Scientist: The binder covers a mostly helical face of the YhaV family toxin from a Shewanella type II toxin-antitoxin system.

The target sequence is: MNWAKLWHPIYEEKYLALLTLVEREIEHSPEHFYESKIYKFFECVTDCMENRIFIDPTLPEFVLGNTLGKEHRDWRRAKKGMPNRYRLFFKYATVNEHIVLAWFNDENTLRKAGSKTDVYEVFKKMLSRGEIPSDMQELITASSVTKIQKIT

The starting binder, our first baseline, is: MSKEKLKKGEKALKKIEKVVDSLAKSSSKADREFAKKQKFAVERTKKLVKLVKALGNATSKEAKRLRRKLLRQIRKSLKEQQKEIEEHLNQ

Predicted starting complex, target first:
Amino acid sequence: MNWAKLWHPIYEEKYLALLTLVEREIEHSPEHFYESKIYKFFECVTDCMENRIFIDPTLPEFVLGNTLGKEHRDWRRAKKGMPNRYRLFFKYATVNEHIVLAWFNDENTLRKAGSKTDVYEVFKKMLSRGEIPSDMQELITASSVTKIQKIT
Amino acid sequence: MSKEKLKKGEKALKKIEKVVDSLAKSSSKADREFAKKQKFAVERTKKLVKLVKALGNATSKEAKRLRRKLLRQIRKSLKEQQKEIEEHLNQ
Repeated sequence: MNWAKLWHPIYEEKYLALLTLVEREIEHSPEHFYESKIYKFFECVTDCMENRIFIDPTLPEFVLGNTLGKEHRDWRRAKKGMPNRYRLFFKYATVNEHIVLAWFNDENTLRKAGSKTDVYEVFKKMLSRGEIPSDMQELITASSVTKIQKIT
Repeated sequence: MSKEKLKKGEKALKKIEKVVDSLAKSSSKADREFAKKQKFAVERTKKLVKLVKALGNATSKEAKRLRRKLLRQIRKSLKEQQKEIEEHLNQ
């Protein structure tokens, strides 16, 4: 599979912010930055997207079921390889070979069942508010590529 | 080796940024929307370059691994972005 890899603007902004924080860690301690929590989180996010999601988004480990509601069961999330209580959300479509990275949570939205700040409750609200389109075509359009279907 | 690869990446990034800036000023709405999205990729690549520069000549195993990984990511991102721009211009 030759996946087109797209980034929703919300994901992009969070990842850029993370890169800035990592830059600060490296500048502060060029020989020890790798011991910091922020660097370890960056490694988790980067490894998860580059070495698992972009390699094969169809892995059973990403299946979410009805956690976001029946209408959103084609969403996926990475849990394995992420720090405890963190999730990374994405969607893919095999027919047009697209992967869209959508969002990952932070320390203010950790996984906590029953909480209003729970990572899944927050993501559900983002979807219901239209901050991230749940429809795959709309999601692709919002995520930096102007062509919807690619014909080789 | 690493410094030469970074310089090549920075040159490619500057060329891409010029094209993206030009598209941002285009009379075509499609070009302007495309340019907005491409600006994120430019900013991401700039930040990756900054990380490589911040690492400098750090000698730990982890610093060397990160430097190598970042250079690979920069090259890959620029290659993909060049392809996307070419496809857009040829539509």

Colleague: That face mixes hydrophobic side chains with glutamates, and the binder lays its second and third helices across it. All structures and outcomes here are model predictions, plausible but untested by experiment.

Scientist: What do F40→Y and A54→L do in the binder's second helix?

Colleague: This mutant scores above the start and becomes the baseline. F40 lies against target E12, while tyrosine also reaches P9 and E13, hydrogen bonding to the latter. Leucine extends position 54's contact from target I26 to E23 and E27. Either substitution could be helping.

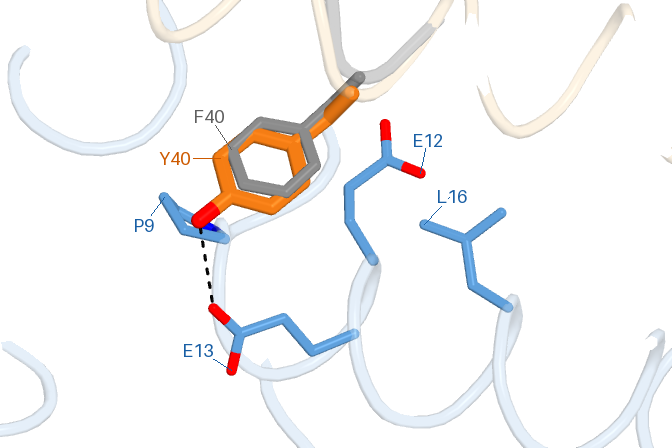
F40→Y near target P9, E12 and E13, with the old side chain gray, the new orange and target residues blue. In every panel, a dashed line is a polar contact in that particular model; some don't hold up in repeat predictions, and the text doesn't count them.

Scientist: And Q73→L with K76→E, in the third helix?

Colleague: That scores below the baseline. Leucine settles against target T46 and E50, which glutamine only grazes. Position 76 loses its light contact with E50, and I suspect the new negative charge is unwelcome near that glutamate.

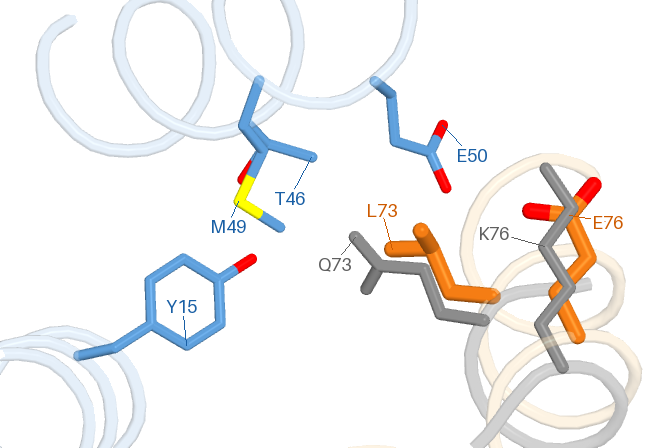
Q73→L and K76→E with target Y15, T46, M49 and E50.

Scientist: How about R44→N in the second helix and A63→V in the third?

Colleague: The mutant scores far below, with no reliable placement on the target. R44 normally lies along target W7 and Y15 and forms a salt bridge with E12, a job asparagine is probably too short and neutral for. Valine might also crowd target F33, where A63 rests.

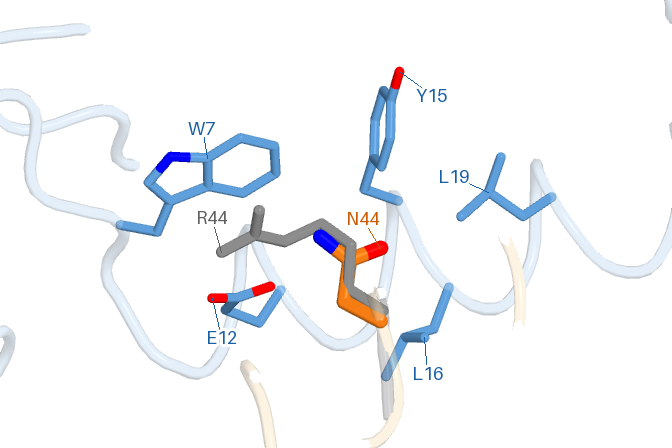
R44→N overlaid on the baseline pose, with target W7, E12 and Y15.

Scientist: What about E33→G and L54→F, both in the second helix?

Colleague: Together they score far below the baseline. Phenylalanine keeps leucine's target partners, E23, I26 and E27, and position 33 still just brushes target V145. Binder L48 loses target L19, though, and binder Y40 loses P9. The ring may shift the helix, or glycine may weaken it.

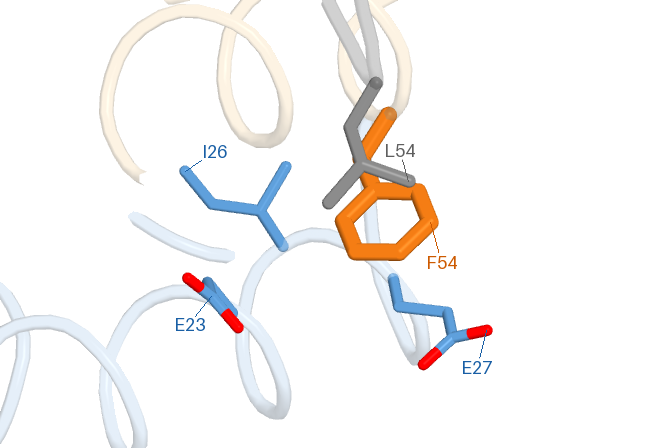
L54→F beside target E23, I26 and E27.

Scientist: Suppose we combine E33→L with S60→M, in the loop after that helix.

Colleague: It scores far below, and the binder sits differently. S60 skims target E31 and Y34, whereas methionine lands on W7, Y15 and L16, and L33 has no lasting contact. The extra hydrophobic surface may encourage this other arrangement.

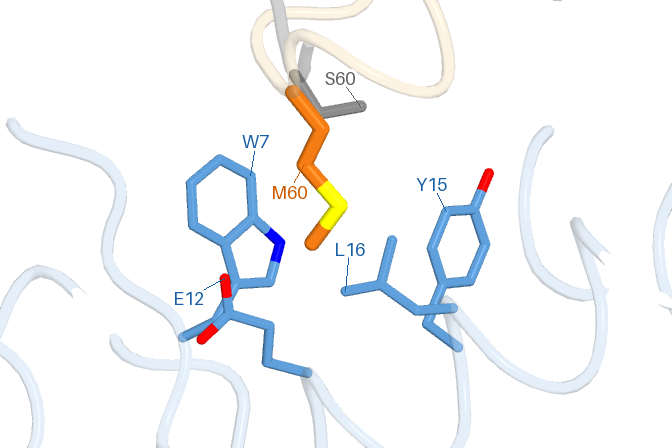
S60→M near target W7, Y15 and L16, with the old binder overlaid on the new pose.

Scientist: Then K47→N in the second helix, with E80→W in the third?

Colleague: This pair scores far below the baseline, and its position becomes uncertain. K47 lies on target L19, hydrogen bonds to T20 and pairs with E23, which asparagine could hardly do all at once. Tryptophan also removes the charge E80 offers target K5, so the cause is ambiguous.

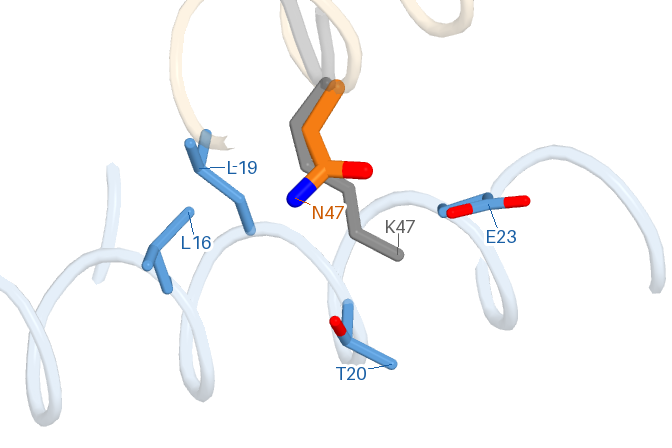
K47→N overlaid on the baseline pose, with target L19, T20 and E23.

Scientist: What if Q73→L comes with E84→A, farther along the third helix?

Colleague: That scores above the baseline and replaces it. Leucine rests against target E50, probably on its carbon stem, while alanine gives up E84's faint touch on target L6. Neither substitution is isolated, but the result suggests K76→E was the earlier burden.

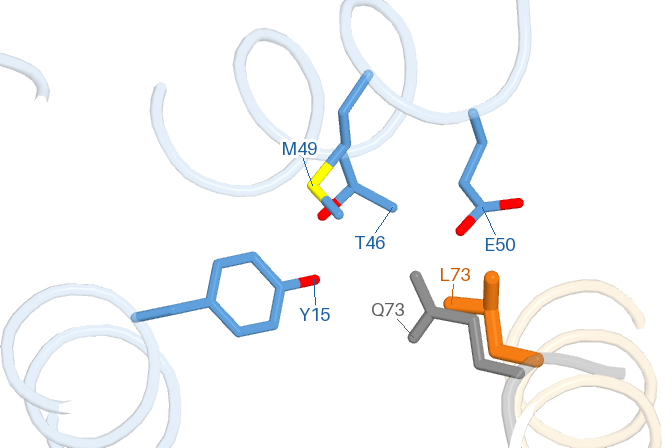
Q73→L with target Y15, T46, M49 and E50.

Scientist: Next, K50→R in the second helix and A58→E in the following loop?

Colleague: The mutant scores level with the baseline, which stays. Arginine reproduces lysine's packing and salt bridge with target E23, so either long, positive side chain seems suitable. E58 only grazes target P30, where alanine has no stable contact.

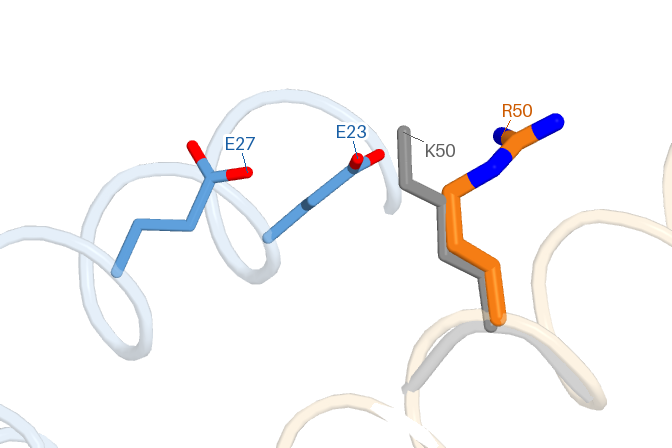
K50→R near target E23 and E27.

Scientist: How do Y40→K and A84→P fare?

Colleague: They score far below. Lysine keeps target E12 but loses tyrosine's contact with P9 and its hydrogen bond to E13, so an opposite charge may be no substitute for the ring. Position 84 stays off the target, but proline could disrupt the third helix.

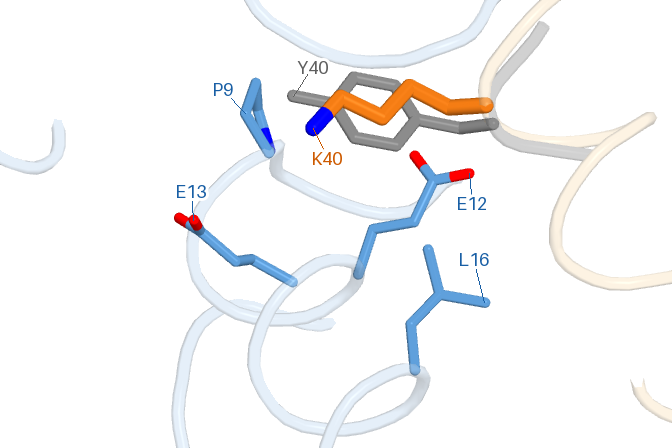
Y40→K with target P9, E12 and E13.

Scientist: And A30→D in the second helix, with Q91→H at the binder's tail?

Colleague: That scores about even with the baseline. Neither residue at 30 holds on to the target, and histidine loses only a glancing contact with target K147. Both positions look peripheral.

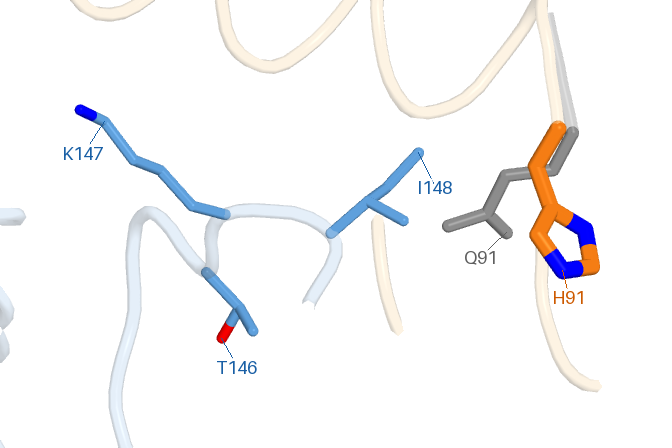
Q91→H near target T146, K147 and I148.

Scientist: What about A30→S with A58→E?

Colleague: It scores much the same as the baseline, so neither is kept. Serine, like alanine, makes no lasting contact, and glutamate merely skirts target P30 and E31, apparently too lightly to matter.

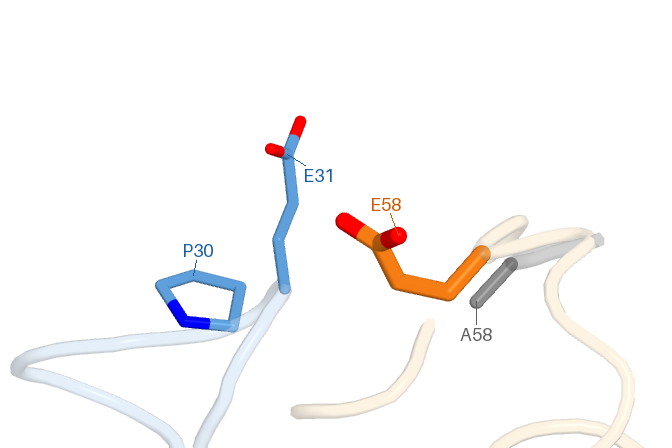
A58→E beside target P30 and E31.

Scientist: Now E33→K and L73→H?

Colleague: This mutant scores below the baseline. Position 33 stays off the target, and histidine contacts target E50 as leucine does. However, binder K76 loses its salt bridge to E50 and sits near target K5, a like charge, while binder E80 loses its bridge to K5. Histidine may unsettle that network, though K33 could contribute.

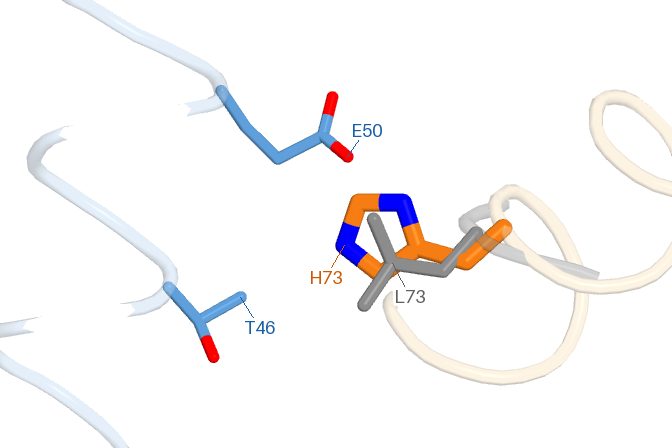
L73→H with target T46 and E50.

Scientist: What happens with E62→Q and E80→V in the third helix?

Colleague: The pair scores on a par with the baseline and is not adopted. Glutamine lies against target Y34 just as glutamate does. Valine gives up the salt bridge with target K5, so that bridge appears dispensable here.

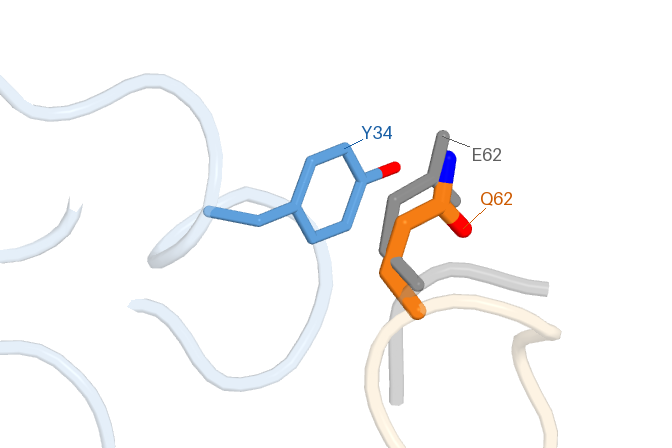
E62→Q beside target Y34.

Scientist: And E62→K with E80→K?

Colleague: That scores far below, with no dependable binding arrangement. The baseline glutamates meet target Y34 and K5, respectively. Since neutral replacements are tolerated, positive charge may be the trouble, perhaps through K80 repelling K5.

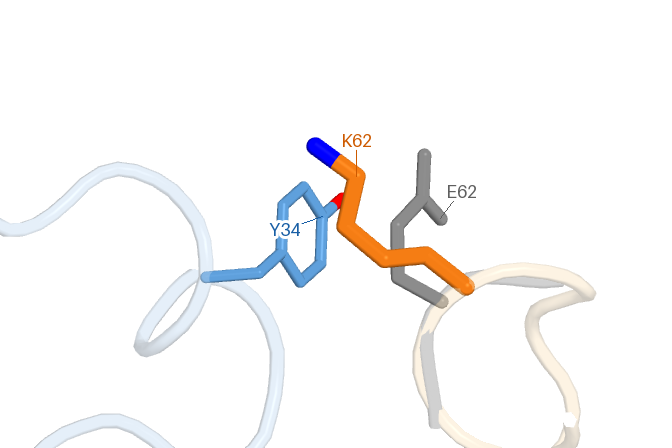
E62→K overlaid on the baseline pose, with target Y34.

Scientist: How about R44→I with E80→Y?

Colleague: The mutant scores far below the baseline. Isoleucine touches target W7, E12, Y15 and L16 but cannot form arginine's salt bridge with E12, and binder K47 loses its hydrogen bond to target T20. Tyrosine leans on target K5 without pairing charges. Both mutants lacking R44 fare poorly, which points toward arginine, though each also changes another residue.

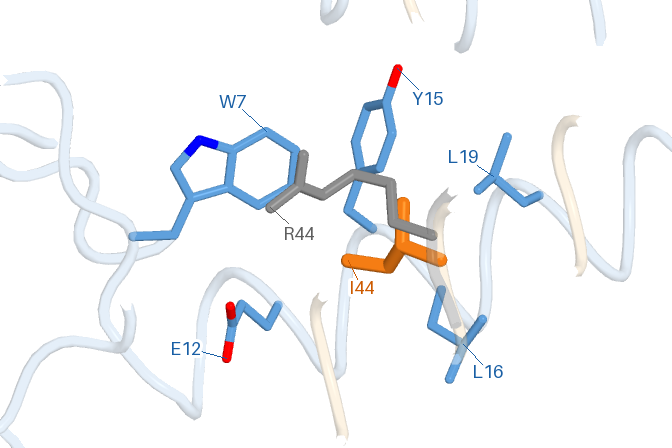
R44→I among target W7, E12, Y15, L16 and L19.

Scientist: What do L48→Y, in the second helix, and A84→E do?

Colleague: They score far below, and the binder docks another way. L48 sits against target L19, whereas tyrosine ends up on target F33. E84 makes no lasting contact and restores the starting residue, so I suspect the ring is too bulky for leucine's place.

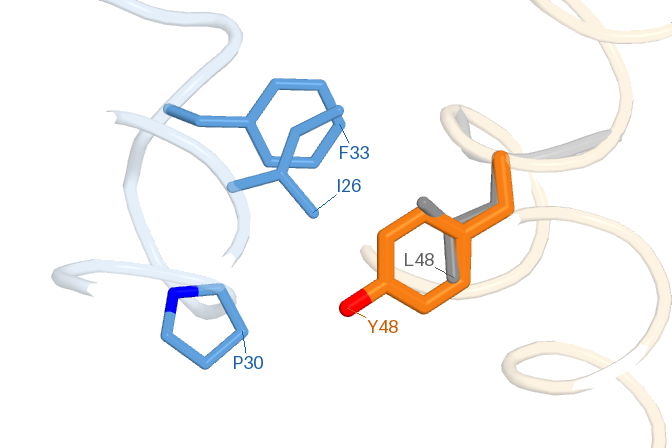
L48→Y near target I26, P30 and F33, with the old binder overlaid on the new pose.

Scientist: And F34→Y with K47→F, both in the second helix?

Colleague: This scores far below the baseline. Position 34 moves from target T146 to V145. Phenylalanine at 47 keeps target L19 but loses L16 and the hydrogen bond to T20. As with asparagine, losing lysine's long stem and charged tip may be costly, though Y34 could share the blame.

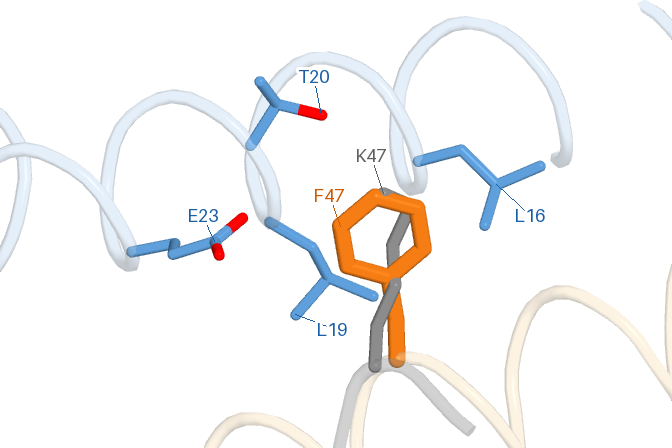
K47→F with target L16, L19, T20 and E23.

Scientist: Which design is best overall?

Colleague: The one carrying F40→Y, A54→L, Q73→L and E84→A. It scores far above the start, with a confidently predicted interface.

Its sequence is: MSKEKLKKGEKALKKIEKVVDSLAKSSSKADREFAKKQKYAVERTKKLVKLVKLLGNATSKEAKRLRRKLLRLIRKSLKEQQKAIEEHLNQ

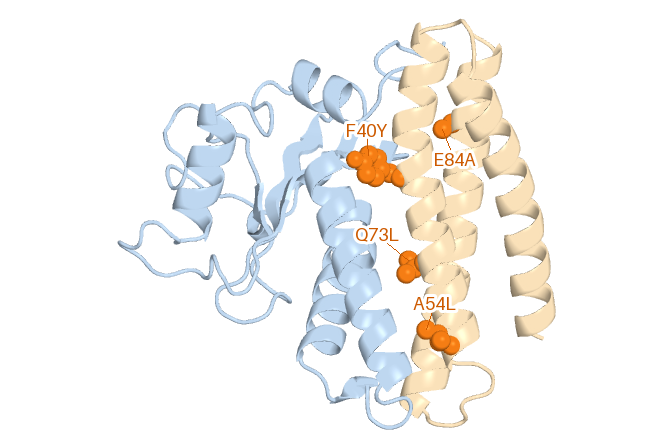
The final complex, with the target pale blue, the binder pale orange and side chains that differ from the start as orange spheres.

Scientist: So what does this target want from a binder?

Colleague: The predictions favor a second helix that combines packing with polar contacts: tyrosine at 40 for target P9, E12 and E13, arginine at 44 for W7, Y15 and E12, and lysine at 47 for L16, L19 and T20. Binder leucines 48, 51, 54 and 55 cover the target from L19 to F33, and lysine or arginine at 50 meets target E23.

On the third helix, binder A63 and L66 rest on target F33, binder K69 pairs with target E43, and binder L73 and K76 meet target E50. Positions 30, 58 and 91 look tolerant.

The predictions argue against replacing binder R44 or K47 with uncharged residues, putting aromatic rings at 48 or 54, placing glutamate at 76 or lysines at 62 and 80, and introducing glycine or proline into the helices. Because the substitutions come in pairs, each individual preference remains an inference.